Designing a minibinder against a Yersinia DUF4222 protein

The target was a DUF4222 domain-containing protein from Yersinia: MTNPGSTTTNPIQLLDRYYNDKRGIRVHVIGYDSATGQVIFRRDDYEHDCSIPIRRFRKEYKAVV

The starting design was a minibinder of 92 residues: SKEERKLAREIQAKFIKIWREKFPDEPPTPYGPSPDVVEVLAKEVKKYAKGLSVKELKRIVRALKKEPSPPEANIGPHLISMFKKAIKEKEQ

Every structure and effect reported here came from a model's prediction and assessment of the interface, not from measurement.

The first mutant combined E4D and E26N. Binder E4, in the first helix, had no steady contact with the target, while the loop residue E26 formed a salt bridge with target R56. This mutant was predicted to bind better, and both substitutions were carried forward. D4 still made no steady contact, and N26 only grazed target P53 and R56, but binder T29 gained a hydrogen bond to target S51. The shorter, neutral side chain at position 26 may have let the loop settle against that target strand, although its effect was not separated from that of E4D.

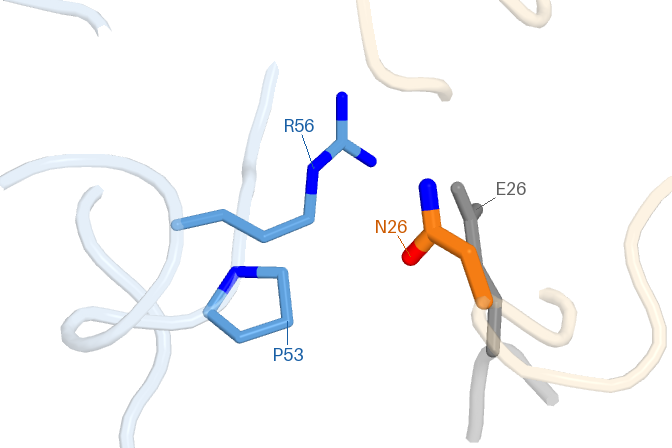
E26N beside target P53 and R56, with the old side chain in gray, the new one in orange and target residues in blue. Throughout, dashed lines are the polar contacts of just the one model drawn; the text follows the consensus of the predictions, so the two can differ.

Y31F and D36L came next. The binder's loop residue Y31 rested against target I12, D33, Q38, I40 and S51 and hydrogen bonded to D33, while binder D36, in the second helix, formed a salt bridge with target R56. The pair was predicted to bind far worse and was dropped. The binder could not be placed reliably, so its new contacts were unknown. Phenylalanine lacks tyrosine's hydroxyl and leucine has no charge, so the loss of either polar interaction could have been responsible.

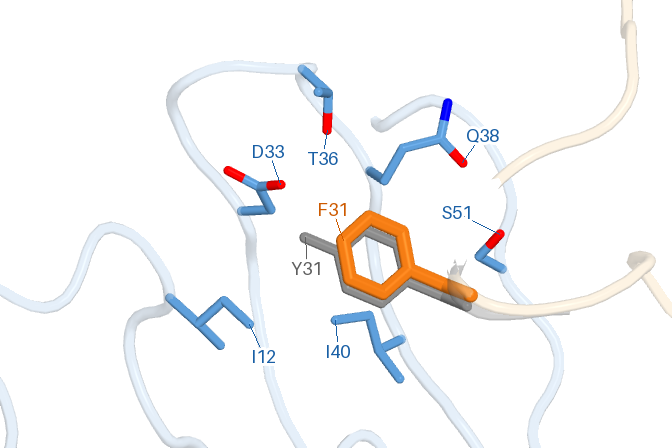
Y31F, laid onto the earlier design's pose, with target I12, D33, T36, Q38, I40 and S51.

Another mutant paired Y31E with V38T, replacing the same tyrosine along with a second-helix valine that lay against target Y46. Predicted binding was far worse than for the best design so far, and no dependable arrangement of the complex emerged. Glutamate would bring a negative charge close to target D33 while removing the ring that covered target I12 and I40. Threonine, more polar than valine, may also have been a poorer partner for target Y46.

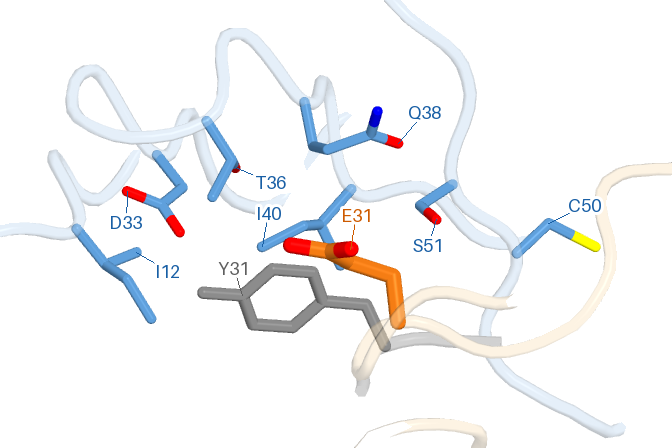
Y31E, superimposed on the earlier design's pose, among target I12, D33, Q38, I40 and S51.

T29D and S81G altered separate parts of the binder. T29 touched target Q38 and hydrogen bonded to target S51, and S81, in the fourth helix, hydrogen bonded to target E47 and H48. Together they gave a mutant predicted to bind far worse, whose position on the target was uncertain. Glycine removes the serine hydroxyl and tends to destabilize helices, and aspartate may have been costly to shield from water beside the target strand.

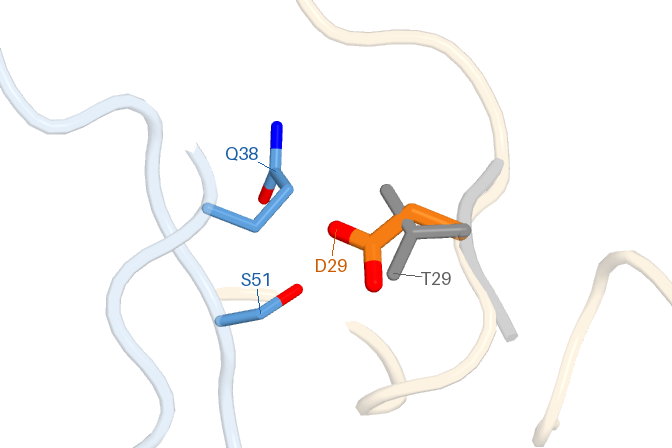
T29D, overlaid on the earlier design's pose, next to target Q38 and S51.

G32H and P77N both replaced residues that used their main chains at the interface. Binder G32 made a backbone-to-backbone hydrogen bond with target S51, while binder P77 leaned on target H48 and hydrogen bonded to it through its own backbone. The prediction was for far worse binding, with no trustworthy docking. A histidine ring may not have fitted where the backbones approached so closely, and removing the proline could have reshaped the fourth helix.

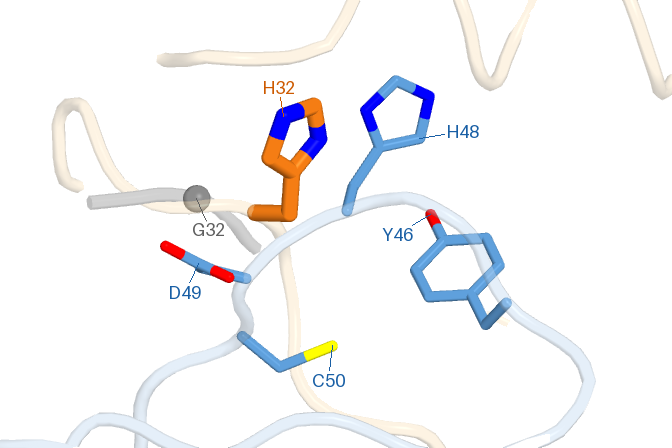
G32H with target Y46, H48, D49 and C50.

Y31F was then tried with S34N. Binder Y31 supplied the hydrogen bond to target D33, and binder S34 paired its backbone with that of target S51 while touching target I52. This mutant was predicted to bind worse, and its contacts could not be assigned with confidence. The setback was smaller than when Y31F accompanied D36L, which suggested that S34N was the easier companion to tolerate. The missing hydroxyl was a plausible cost in both mutants.

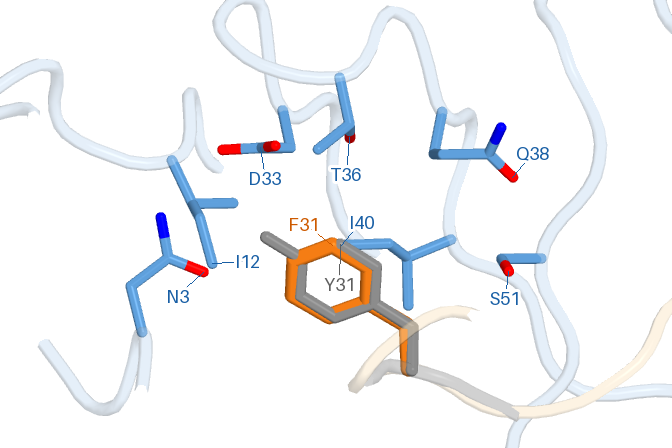
Y31F near target I12, D33, T36, Q38, I40 and S51.

The next mutant carried T29N and G76K. Binder T29 lay against target Q38 and hydrogen bonded to target S51, whereas G76, in the fourth helix, had no steady target partner. It was predicted to bind far better and became the best design so far, with both substitutions retained.

N29 only brushed target Q38 and S51, and K76 made no steady contact, but the surrounding interactions shifted. Binder N26 gained hydrogen bonds to target Q38 and the backbone of target S51. Backbone pairing with S51 passed from binder G32 to binder P33, and binder Y31 no longer rested on S51. The loop may have found a better alignment along the target strand, and lysine may have steadied the helix relative to glycine. Neither substitution could be credited alone.

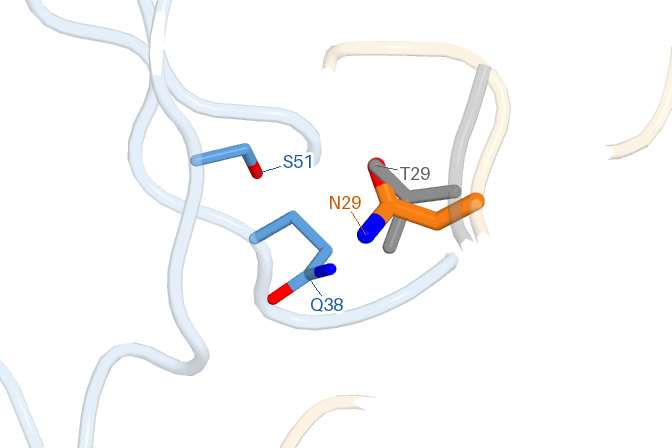
T29N beside target Q38 and S51.

P35V and P77R replaced two binder prolines. P35, in the second helix, nestled against target F41, R43 and C50, and P77 contacted target H48. Binding was predicted to be far worse, and the complex had no well-defined geometry. A long, charged arginine may have been a poor replacement for the compact ring beside target H48, though the change at position 35 could also have contributed.

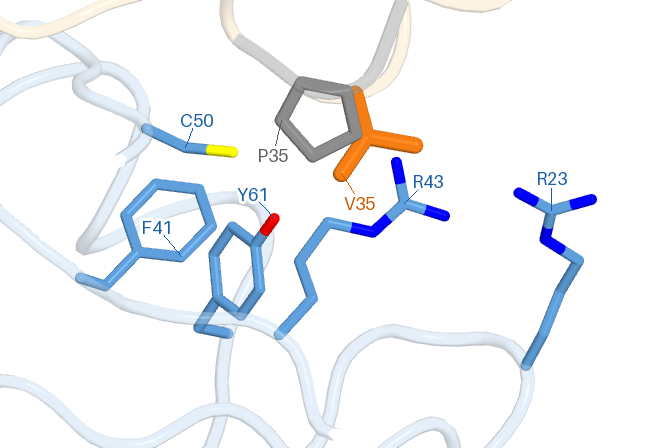
P35V with target R23, F41, R43, C50 and Y61.

N26Y and Y31I both fell in the binder's interface loop. N26 hydrogen bonded to target Q38 and the S51 backbone and touched target P53, while Y31 covered target I12, D33, Q38 and I40. The mutant was predicted to bind far worse, with no convincing placement. A bulky tyrosine probably could not reproduce the asparagine's hydrogen bonds, and isoleucine offered neither a flat ring nor a hydroxyl for target D33.

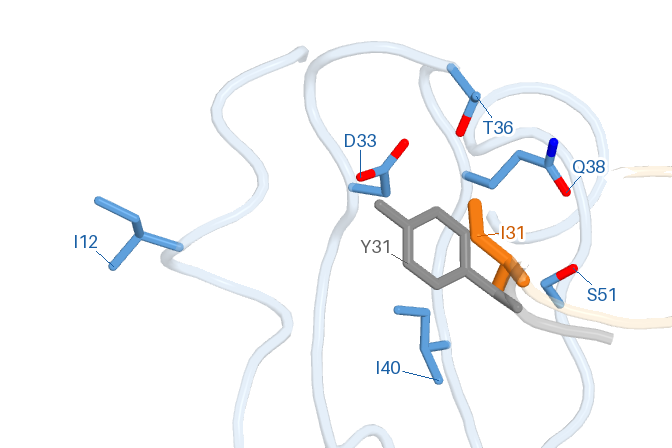
Y31I among target I12, D33, T36, Q38, I40 and S51.

N29S was combined with H78L. Binder N29 made only glancing contact with target Q38 and S51. Binder H78, in the fourth helix, sat against target Y46 and H48 and hydrogen bonded to Y46 and the backbone of target D49. Far worse binding was predicted, and the new contacts remained unresolved. Leucine's side chain cannot form hydrogen bonds, so losing the histidine was the likelier cause, although serine's share was unknown.

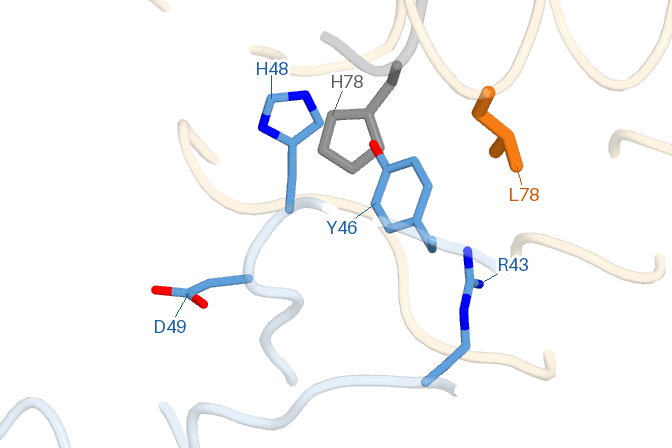
H78L near target R43, Y46, H48 and D49.

D25G and N26E changed neighbors in the binder loop. D25 formed a salt bridge with target R56, and N26 hydrogen bonded to target Q38 and S51. This mutant was predicted to bind about as well as the best design so far and was not adopted. G25 had no steady contact, E26 took over the salt bridge to target R56, and binder S34 lost touch with target I52. The arginine could apparently be reached from either position, which may have helped offset the lost contacts.

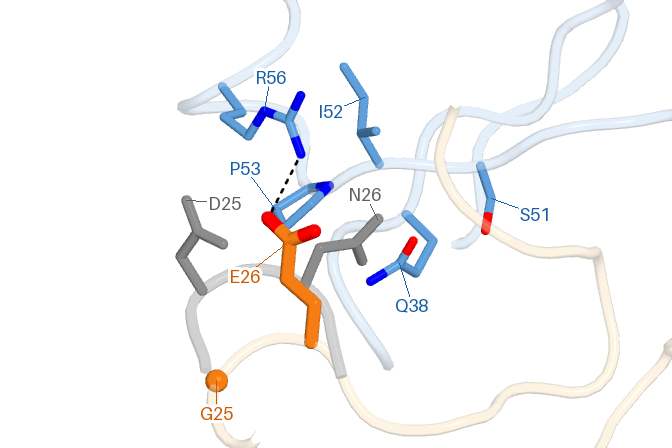
N26E and D25G with target Q38, S51, I52, P53 and R56.

N29L and G32R replaced binder residues at the edge of contact: N29 skimmed target Q38 and S51, and G32 skimmed target D49, C50 and S51. The result was predicted to bind far worse and could not be positioned with any certainty. Light contact need not mean spare room. Glycine may have allowed a close approach or a backbone bend that arginine could not, while leucine removed a polar group beside polar target residues.

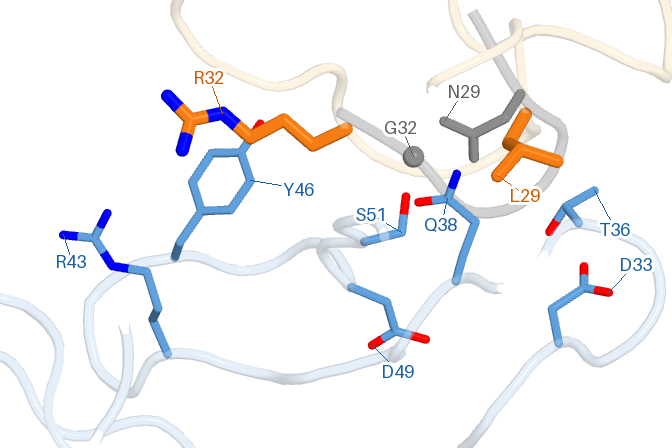
G32R and N29L near target Q38, R43, Y46, D49 and S51.

In the following mutant, Y31R replaced the binder ring lying on target I12, D33, Q38 and I40, and G32S added a small side chain beside target D49, C50 and S51. It was predicted to bind far worse. R31 formed a salt bridge with target D33 and still touched I40, but no longer I12 or Q38. S32 lay against target D49 and C50 and hydrogen bonded to the D49 backbone and, through its own backbone, to target S51. Meanwhile, binder N26 lost its hydrogen bonds to target Q38 and S51 and its contact with P53. The new polar interactions apparently did not repay the loss of the ring and the disturbance along the loop.

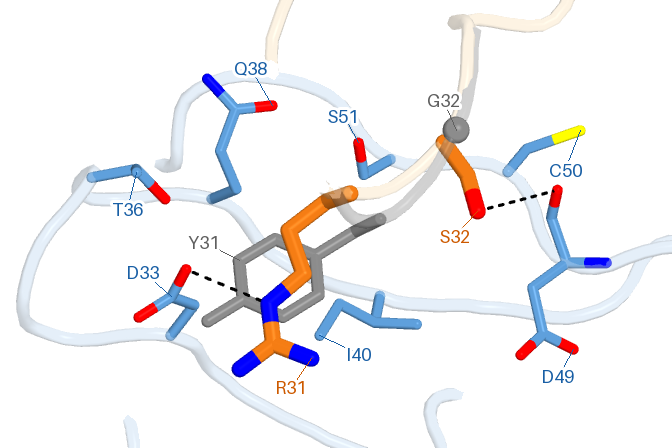
Y31R and G32S with target D33, Q38, I40, D49, C50 and S51.

V38L and A73Y enlarged two binder side chains. V38 rested on target Y46, and the loop residue A73 had no steady target contact. The prediction was for worse binding, and neither was kept. L38 still met target Y46, and Y73 found no lasting partner. Binder G32 regained backbone pairing with target S51, while binder P35 lost contact with target C50. The added bulk may have shifted the second helix, but the contacts did not clearly explain the result.

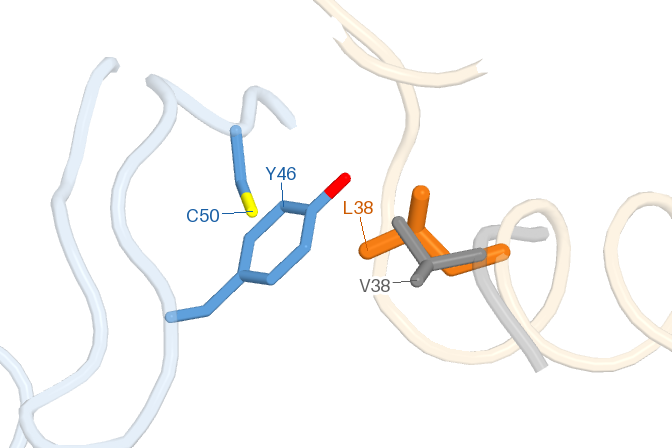
V38L beside target Y46 and C50.

P35I was paired with A73V. Binder P35 sat against target F41, R43 and C50, while A73 lacked a steady target partner. This mutant was predicted to bind better, so both substitutions joined the best design so far. I35 touched target F41 and R43 but not C50, and V73 made no steady contact, so no added partner accounted for the gain. Isoleucine may have fitted the target's phenylalanine ring and arginine stem more snugly, or valine may have helped within the binder. Proline was evidently dispensable at position 35, which cast more suspicion on P77R in the earlier pairing with P35V.

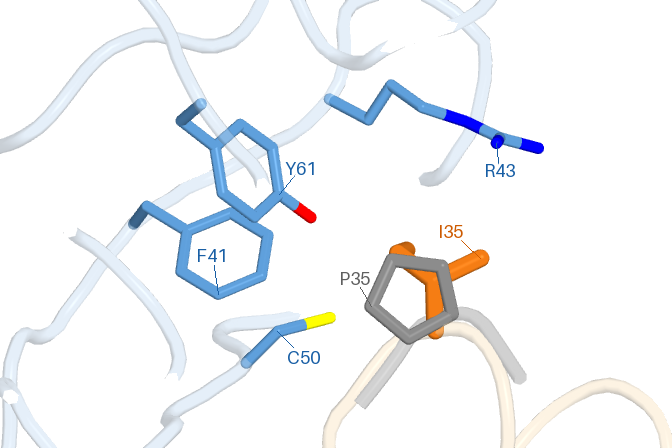
P35I with target F41, R43, C50 and Y61.

D25A and N29E moved a negative charge along the binder loop. D25 formed a salt bridge with target R56, and N29 by now hydrogen bonded to target S51. Predicted binding was far worse, with no reliable model of the complex. Alanine could not keep the salt bridge, and glutamate may have been too long or too charged for the site. Both acidic replacements at position 29 had fared poorly, though each came with another substitution.

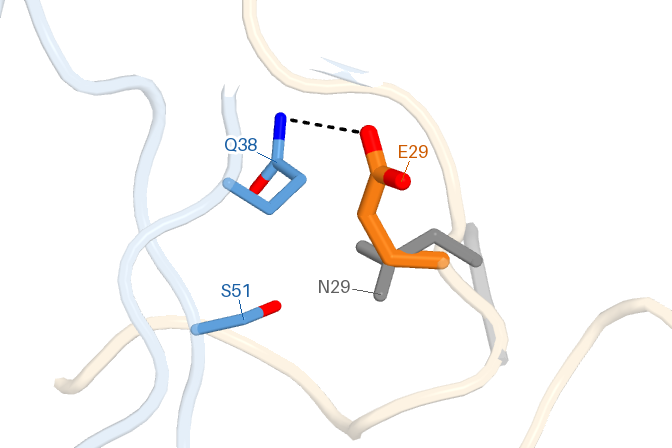
N29E next to target Q38 and S51.

P30A and Y31S changed adjacent binder residues. P30 had no steady target contact, whereas Y31 lay across target I12, D33, Q38 and I40. The mutant was predicted to bind far worse, and where it sat was unclear. Serine retains a hydroxyl but was probably too short to reach target D33 or cover the isoleucines. Losing the proline may also have loosened the loop.

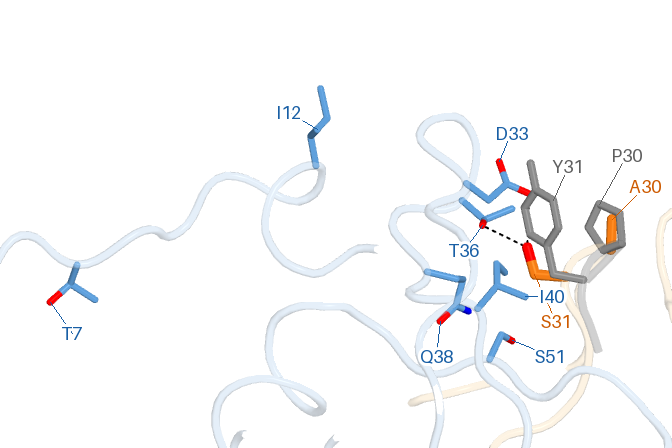
Y31S and P30A near target I12, D33, Q38, I40 and S51.

Y31L and D36W placed hydrophobic side chains where the binder had hydrogen bonded to target D33 and formed a salt bridge with target R56. This combination was predicted to bind far worse and yielded no credible bound arrangement. As with Y31F and D36L, nonpolar surface seemed unable to stand in for matched polar partners.

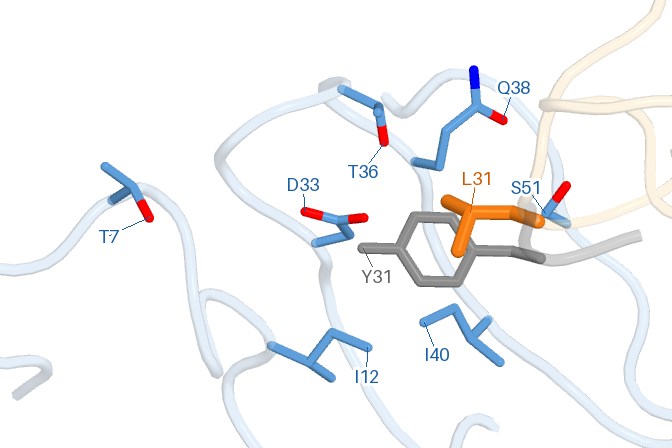
Y31L among target I12, D33, T36, Q38, I40 and S51.

D25A and Y31S were also tried together, replacing a binder aspartate paired with target R56 and the ring resting on target I12, D33, Q38 and I40. Far worse binding was predicted, without a dependable view of the new contacts. Giving up both the salt bridge and the ring probably left the loop poorly anchored, but their separate costs remained unknown.

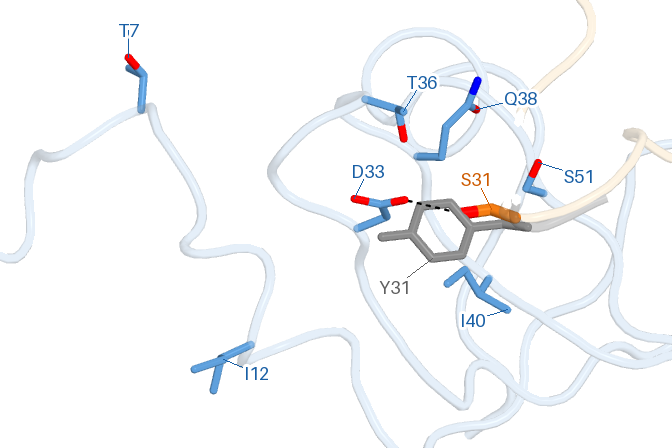
Y31S with target T7, I12, D33, Q38, I40 and S51.

The best design overall carried E4D, E26N, T29N, P35I, A73V and G76K. It had a confidently modelled interface and was predicted to bind far better than the starting design.

Its sequence was: SKEDRKLAREIQAKFIKIWREKFPDNPPNPYGPSIDVVEVLAKEVKKYAKGLSVKELKRIVRALKKEPSPPEVNIKPHLISMFKKAIKEKEQ

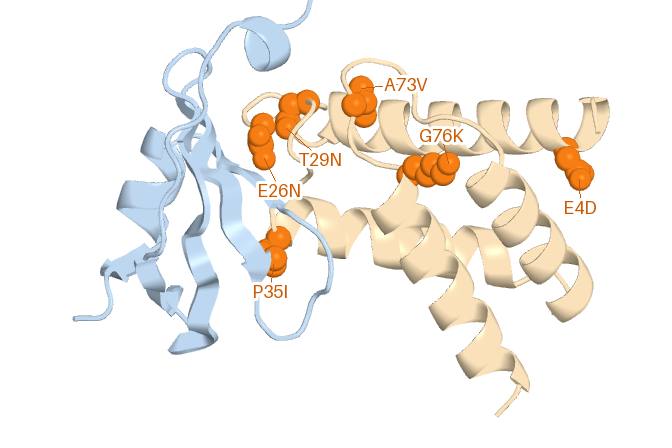
The whole final complex, with the target in pale blue, the binder in pale orange and side chains that differ from the start as orange spheres.

The predictions favored a binder loop lying along the target strand around S51, with the backbones of binder P33 and S34 hydrogen bonded to it and glycine at position 32. They favored small, neutral amides at binder positions 26 and 29, both bonding to target S51 and the former also to target Q38. Tyrosine was preferred at binder position 31, offering a ring to target I12 and I40 and a hydroxyl to target D33. Every mutant that replaced it was predicted to bind worse, usually far worse, though each also carried another substitution.

Around that loop, the predictions favored acidic partners for target R56 at binder positions 25 and 36, with glutamate at 26 an apparent alternative to aspartate at 25. The favored second helix presented nonpolar side chains, I35 to target F41 and R43 and V38 to target Y46. The fourth helix met the target loop from Y46 to D49 with compact P77 and the hydrogen-bonding side chains of H78 and S81. Within the limits of paired substitutions, the predictions argued against adding a side chain at binder position 32, putting an acid at 29, or trading the polar groups at 31, 36 and 78 for hydrophobic bulk.